The starting design was a 64-residue minibinder that lay with its first helix against a bacterial HopJ type III effector protein.

Target sequence: MTPRQLIDRIRRGDGVTFADVLETIAAHYHYTPTAFANGLGARRFVNAAGENEGSCKIFAFARLHGLNEAETLALFGEHYRHVLDTPTGTDHRNIRTFMADGWAGIEFFGEALRPRR

Starting binder: MTPKETMDAAQAIEQSLERKIFPYENQGIEDEASHPEYRKYKGELREIRAFMRALGKRYPEYDN

Modelled complex:
Amino acid sequence: MTPRQLIDRIRRGDGVTFADVLETIAAHYHYTPTAFANGLGARRFVNAAGENEGSCKIFAFARLHGLNEAETLALFGEHYRHVLDTPTGTDHRNIRTFMADGWAGIEFFGEALRPRR
Amino acid sequence: MTPKETMDAAQAIEQSLERKIFPYENQGIEDEASHPEYRKYKGELREIRAFMRALGKRYPEYDN
């Protein structure tokens, strides 16, 4: 699946699996483990390079393609639905923090994804 | 197996490991020693990535 096809599915509300998202990113981008911050104020935390790489890839992909917050969350697929079903949970801190603070809280400390030539 | 087929197989293994690791993201895991399956998957991920780096150096046309 191409990045365009993936984004079109998201925008139509057709849904995606986490596996499809990772496969699409791997086929079309070179990934470099990259540190990034998520959240505002007291919610802010830093993911070290090489930690939480699924979230790193998805936020980097969504930033590159100018996706809004709802579209970005949909890229987490079944894991986003799990978070929605568990509002008091503490797992998936990156998803839960992005639901609260969105793009305003995201700061990359490098280039995580570079398009393949 | 061709170098391309070998790289494709290694990438599939990498992706499978990344899917297995994702449920452990930000679950309060303080270190790998406390979660043996997470430690195992992270170790395997490091190994397949080292293999892919070596293969990419040998066949740079497949590492762009």
């Amino acid at each position: 699946m191409t990045p365009r096809q993936l984004i079109d599915r998201i925008r139509r509300g057709d849904g995606v699996t986490f596996a499809d998202v990772l496969e699409t990113i791997a086929a079309h981008y070179h990934y470099t483990p990259t540190a990034f911050a998520n959240g505002l104020g007291a919610r802010r935390f830093v993911n070290a390079a090489g930690e939480n790489e699924g979230s790193c890839k998805i936020f980097a992909f969504a930033r590159l393609h100018g996706l809004n917050e709802a579209e970005t969350l949909a890229l987490f697929g079944e894991h986003y639905r799990h978070v929605l079903d568990t509002p008091t949970g503490t797992d998936h801190r990156n998803i839960r923090t992005f639901m609260a603070d969105g793009w305003a809280g995201i700061e990359f400390f490098g280039e995580a994804l570079r398009p393949r030539r | 197996m061709t170098p391309k087929e070998t790289m494709d197989a290694a990438q599939a293994i990498e992706q499978s490991l990344e899917r297995k690791i994702f449920p452990y993201e930000n679950q309060g895991i303080e270190d790998e020693a406390s979660h043996p399956e997470y430690r195992k998957y992270k170790g395997e991920l490091r190994e397949i990535r080292a293999f892919m780096r070596a293969l990419g150096k040998r066949y740079p046309e497949y590492d762009n």

Along that helix, the binder's Gln15 and Arg19 rested on target alanines, Phe22 sat among target rings, and Glu25 and Asn26 made hydrogen bonds around target Asn52. From the second helix, Lys42 reached the backbone of target Gly50, and Arg49 paired with target Glu53. All structures and outcomes here came from computer prediction, with nothing measured at the bench.

Round one tried p.Phe22Gln, which, per the model, probably lowered affinity. The phenylalanine had nestled against target Phe18, Gly54, Phe76, His79 and His92, and the variant could not be placed reliably. A polar amide was presumably a poor substitute in such aromatic surroundings.

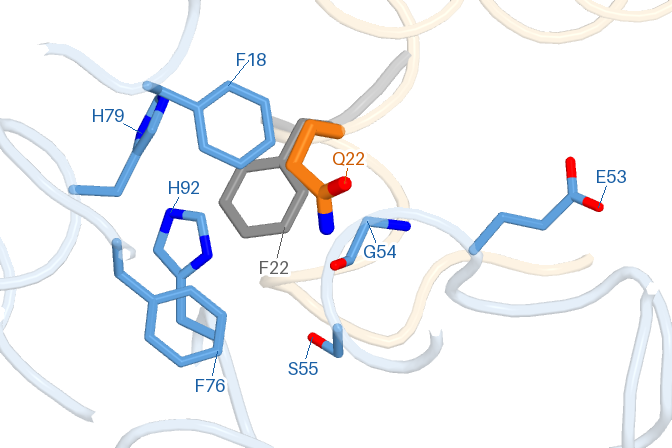
The p.Phe22Gln swap on the earlier pose, with the old side chain gray, the new one orange, and target residues including Phe18, Phe76 and His79 blue. Here and below, any dashes link polar atoms that lie close in one sampled model; some don't hold up in repeat predictions, and the text doesn't count them.

Round two evaluated p.Asn26Gln, and this binder was predicted to bind more weakly than the current lead, still the starting design. Asn26 had hydrogen-bonded to target Asn52 and leaned on target His92 and Arg93. Glutamine carries the same amide one carbon farther out, but without a dependable pose, the cause of the loss stayed unclear.

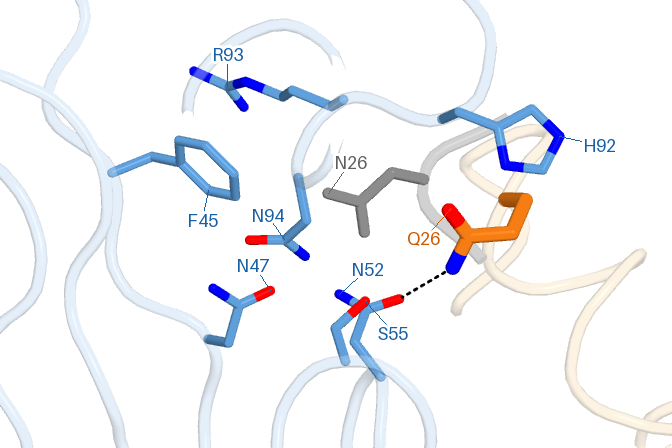
The p.Asn26Gln swap near target Asn52, His92 and Arg93.

Round three, p.Glu18Asp with p.Asn64Ile, amounted to a predicted downgrade to binding. Glu18 had formed a salt bridge with target Lys57, and the backbone of Asn64 had bonded to target His30. No convincing arrangement emerged for the variant, and neither swap could be blamed individually.

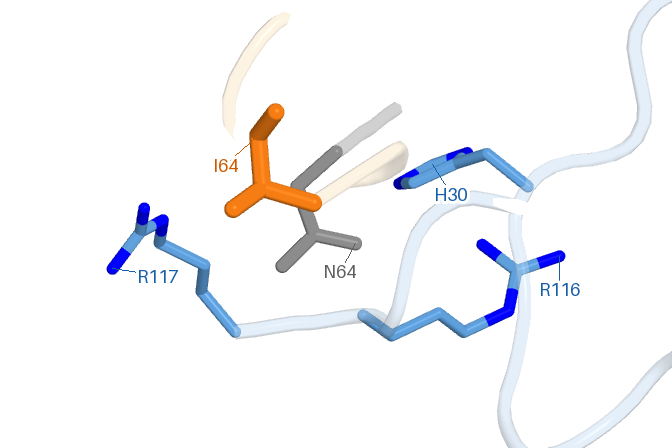
The p.Asn64Ile swap on the earlier pose, beside target His30, Arg116 and Arg117.

In round four, p.Phe22Tyr with p.Asn26Gln had no expected effect on affinity. Tyr22 kept the ring's packing except against target Phe76, while Gln26 bonded to target Asn52 and, backbone to backbone, to target His92. Since Gln26 alone had fared worse, tyrosine apparently offset its cost. The starting design remained the current lead.

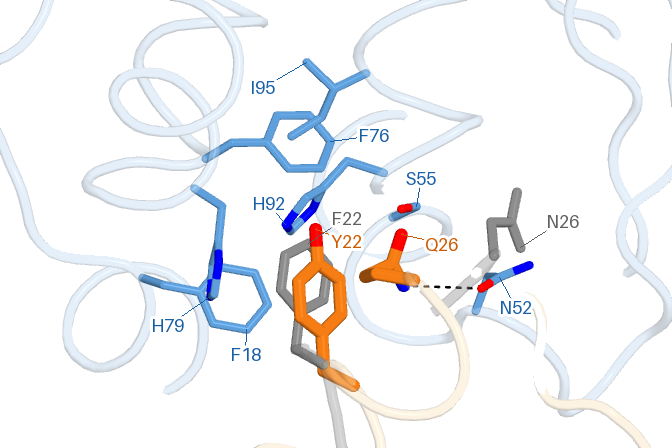
The p.Phe22Tyr and p.Asn26Gln swaps among target Phe18, Asn52, His79 and His92.

Round five's p.Pro23Gln and p.Glu25Asp made for an essentially unchanged binder in the prediction, and were not kept. Position 23 only grazed the target either way. Glu25 had bonded to target Ser55 and the backbone of target Glu53 and Gly54, whereas the shorter Asp25 used the backbone of target Asn52. An acid there seemed able to find alternative partners.

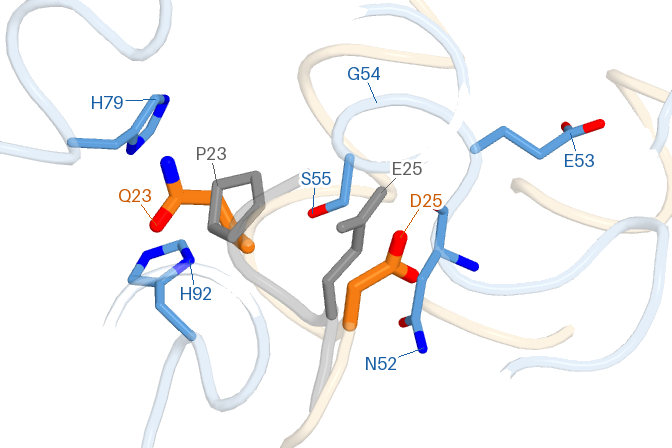
The p.Pro23Gln and p.Glu25Asp swaps with target Asn52 through Ser55, His79 and His92.

According to the model, p.Glu18Trp in round six probably weakened binding. Glu18 had sat between attraction to target Lys57 and repulsion from target Glu53. Tryptophan removed the charge, added bulk and left the binder's placement uncertain, so either crowding or the missing salt bridge could have been responsible.

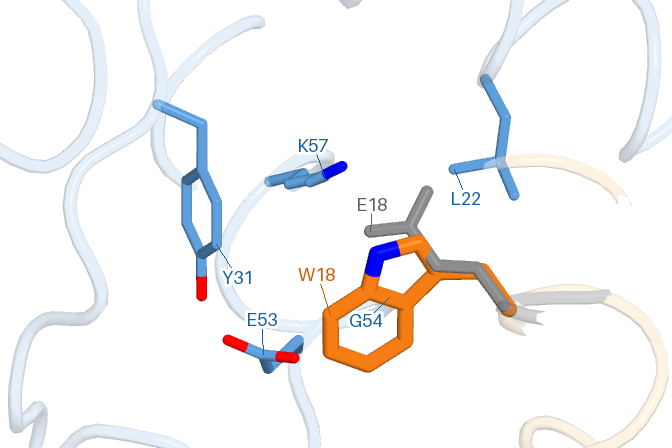
The p.Glu18Trp swap on the earlier pose, near target Leu22, Glu53 and Lys57.

Round seven tested p.Glu25Gln, giving a binder expected to hold less tightly than the current lead. Glutamate's hydrogen bonds to the target gave way to no trustworthy pose. Glutamine is nearly the same shape but neutral, which suggested that charge mattered: a carboxylate is a strong acceptor for backbone amides and serine hydroxyls.

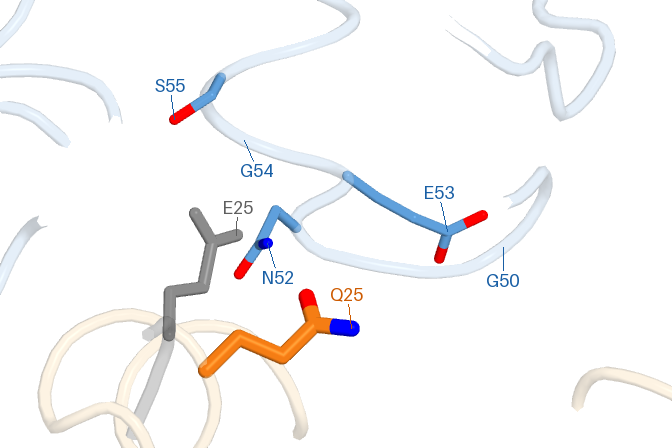
The p.Glu25Gln swap beside target Asn52, Glu53, Gly54 and Ser55.

Round eight's p.Arg19Leu counted as an upgrade to modelled binding. Arginine had touched only target Ala19, while leucine reached target Phe18 as well. A compact, greasy side chain plausibly suited this nonpolar patch better than a long, charged one. Nearby, the binder's Gln15 traded packing on target Ala26 for a bond to the backbone of target Ala19. This variant became the current lead.

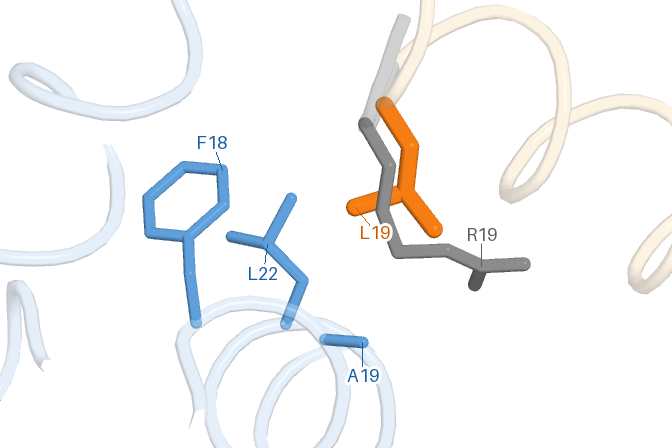
The p.Arg19Leu swap against target Phe18, Ala19 and Leu22.

For p.Asp63Phe in round nine, no effect on affinity was expected. This loop aspartate had merely brushed target His30, and phenylalanine found no lasting partner. With apparently little to lose or gain, the current lead stood.

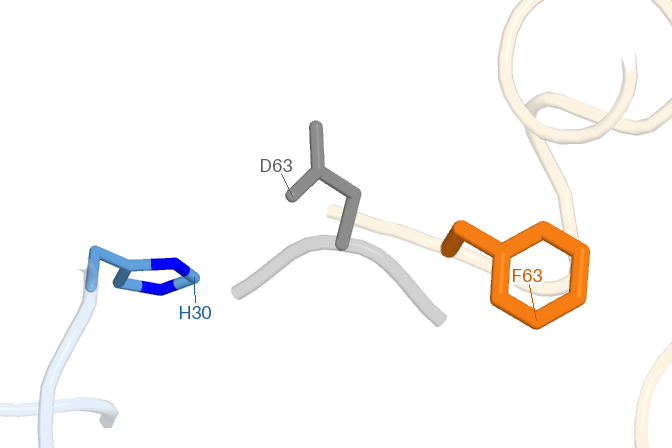
The p.Asp63Phe swap near target His30.

In round ten, p.Gln15Ile made for a far better predicted binder. Isoleucine gave up glutamine's bond to target Ala19, kept the packing on target Glu23 and added target Ala26. The binder's Gln11 also engaged that alanine, through packing and a bond to its backbone. A branched hydrocarbon may have seated the two helices together more snugly. The swap joined Leu19 in the current lead.

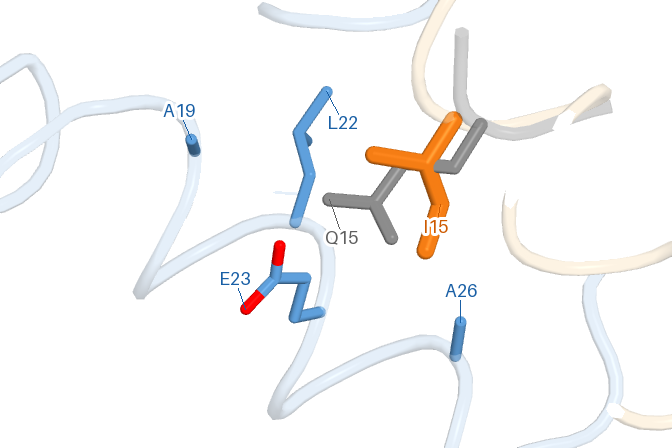
The p.Gln15Ile swap facing target Ala19, Leu22, Glu23 and Ala26.

Round eleven brought p.Gln11Trp, which by the model's account probably reduced affinity. Tryptophan lay against target Arg116 in place of glutamine's packing and hydrogen bond at target Ala26. The new contact seemingly did not repay the loss, and Gln11 stayed.

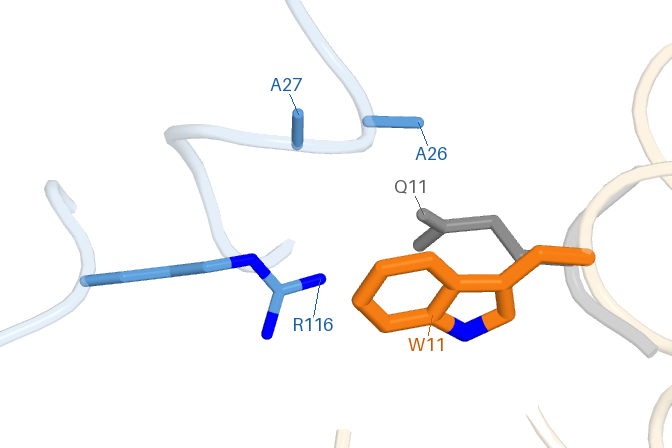
The p.Gln11Trp swap with target Ala26, Ala27 and Arg116.

Round twelve evaluated p.Asn26Gln with p.Gln27Ala, and this binder was computed to bind more strongly than the current lead. By now Asn26 no longer bonded to target Asn52. Glutamine restored that link while keeping the contacts with target His92, and position 27 had no stable contact before or after. Given round two, glutamine's longer reach may have paid off only alongside Ala27 or the swaps already adopted. Both were carried forward.

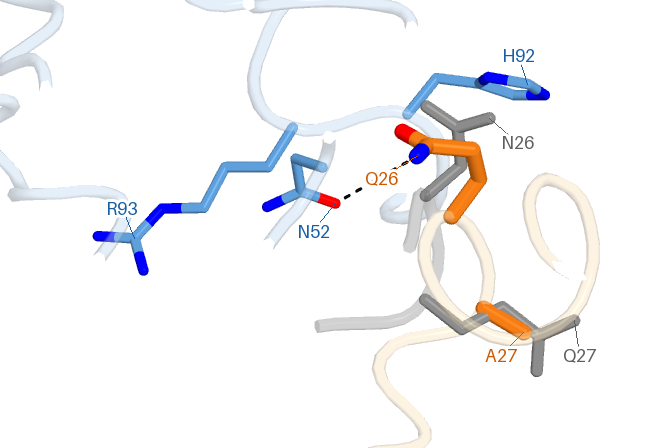
The p.Asn26Gln and p.Gln27Ala swaps near target Asn52, His92 and Arg93.

Round thirteen's p.Gln11Ile with p.Ile15Met was a steep downgrade to predicted binding. Ile11, whose side chain cannot hydrogen-bond, only skimmed target Ala26. Met15 still met target Leu22 and Glu23, as Ile15 had, but missed target Ala26. Losing hold of that alanine from both positions offered a likely explanation, though each swap's share was unknown.

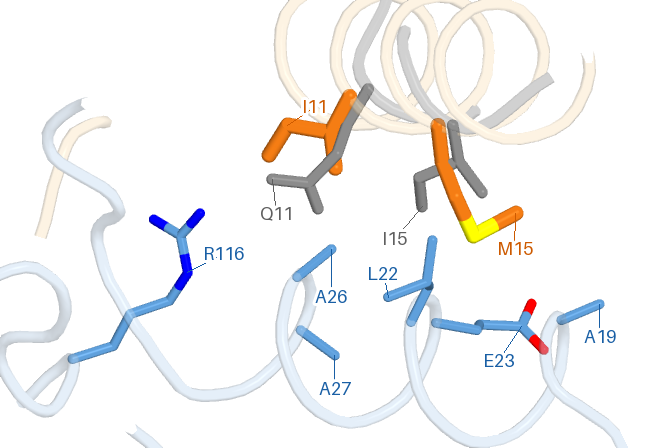
The p.Gln11Ile and p.Ile15Met swaps around target Leu22, Glu23, Ala26 and Arg116.

In round fourteen, the expected effect of p.Gln26Leu with p.Leu45Phe on affinity was detrimental. Leu26 kept the backbone bond to target His92 but exchanged the bond to target Asn52 for packing on target Phe18, Phe76 and His79. The binder's Phe22 lost that last histidine, suggesting competition for the same hollow. Position 45 stayed marginal, although its part was not isolated.

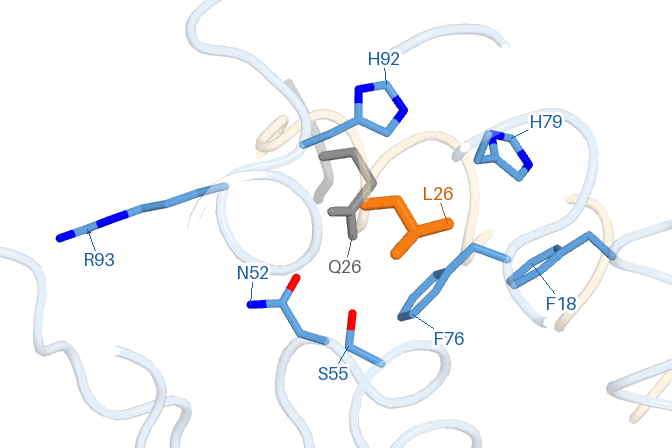
The p.Gln26Leu swap among target Phe18, Asn52, Phe76, His79 and His92.

Round fifteen's p.Glu32Leu made for a better binder in the model and entered the current lead. Neither residue at this loop position held any consistent contact with the target. The binder's Phe22 regained target Phe76, lost in round twelve, but the contacts did not directly explain the gain.

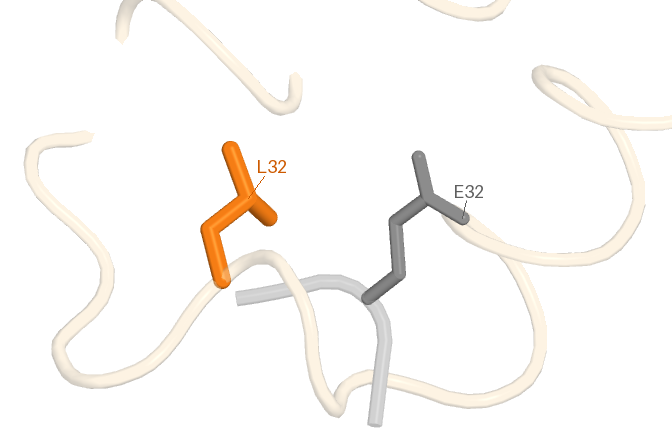
The p.Glu32Leu swap, with the old binder laid onto the new pose and no target residue close enough to draw.

Per the model, p.Glu18Asp with p.Leu45Arg in round sixteen probably left affinity unaltered. Asp18 kept both the salt bridge to target Lys57 and the closeness to target Glu53, while Arg45 on the second helix formed a salt bridge with that glutamate. The swaps may have cancelled, or the new ion pair may have been worth little in water. Neither was adopted.

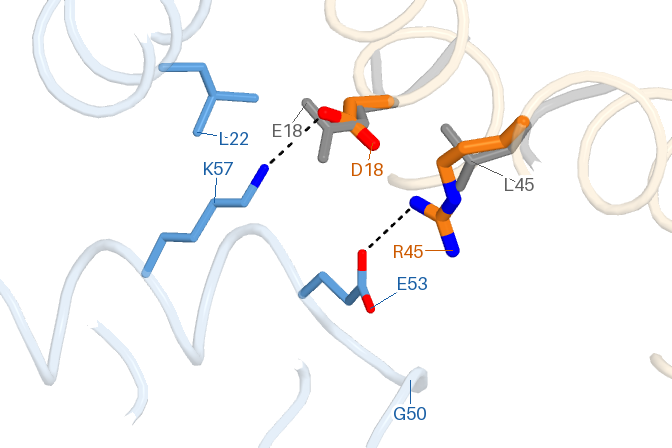
The p.Glu18Asp and p.Leu45Arg swaps near target Glu53 and Lys57.

Round seventeen tested p.Ile15Tyr with p.Glu25Ile, and the binder was predicted to bind far more weakly than the current lead. Ile15 had fitted against target Leu22, Glu23 and Ala26, and Glu25 had bonded to the backbone of target Asn52. The variant had no credible placement. Tyrosine's bulk, the loss of the acid, or both could have been at fault.

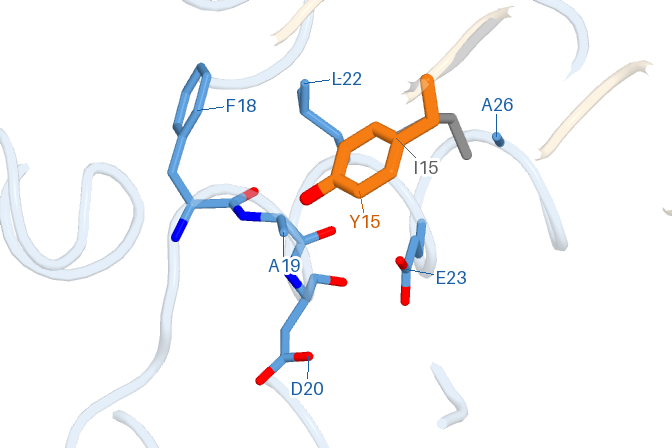
The p.Ile15Tyr swap on the earlier pose, facing target Leu22, Glu23 and Ala26.

Round eighteen's p.Phe22Arg represented a large downgrade to computed binding. Phenylalanine had lain against target Phe18, Gly54, Phe76 and His79, and with arginine the model could not settle on a complex. As with glutamine, the aromatic ring was gone, and burying a charge there was probably costly too.

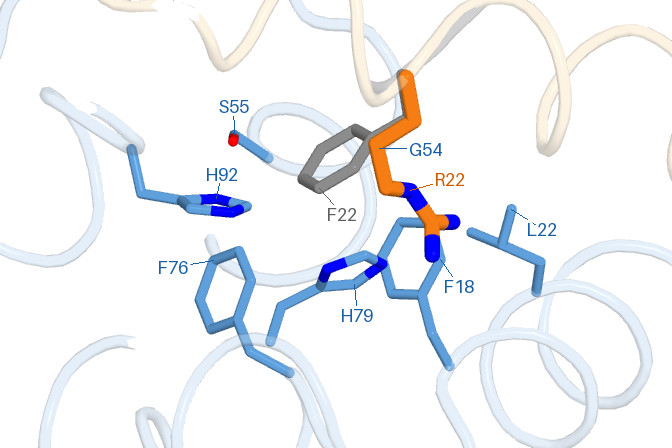
The p.Phe22Arg swap on the earlier pose, among target Phe18, Gly54, Phe76 and His79.

The best design overall came from round fifteen. It carried p.Gln15Ile, p.Arg19Leu, p.Asn26Gln, p.Gln27Ala and p.Glu32Leu, had a confidently modelled interface, and was predicted to bind far better than the start.

Final binder: MTPKETMDAAQAIEISLELKIFPYEQAGIEDLASHPEYRKYKGELREIRAFMRALGKRYPEYDN

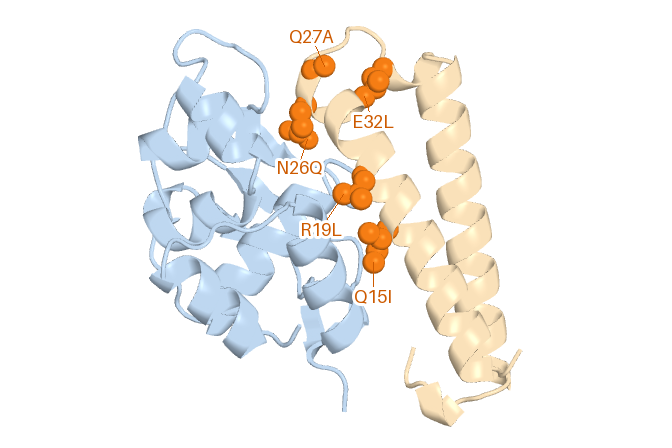
The whole final complex, with the target pale blue, the binder pale orange, and side chains that differ from the start as orange spheres.

Taken together, the predictions favored a first helix with a nonpolar middle and polar contacts on either side. The middle did best with isoleucine at binder position 15 against target Leu22, Glu23 and Ala26, leucine at 19 against target Phe18 and Ala19, and an aromatic ring at 22 among the target's rings. On the flanks, they favored Gln11 bonding to target Ala26, an acid at 25 and, in the final setting, Gln26 bonding to target Asn52. An acid at binder position 18 suited target Lys57, and Leu32 helped for unclear reasons.

The predictions disfavored glutamine or arginine at binder position 22, tryptophan at 11 or 18, loss of the charge at 25, and paired swaps that replaced Ile15 or put leucine at 26. Variants adding a ring or a salt bridge at the margins brought no expected gain.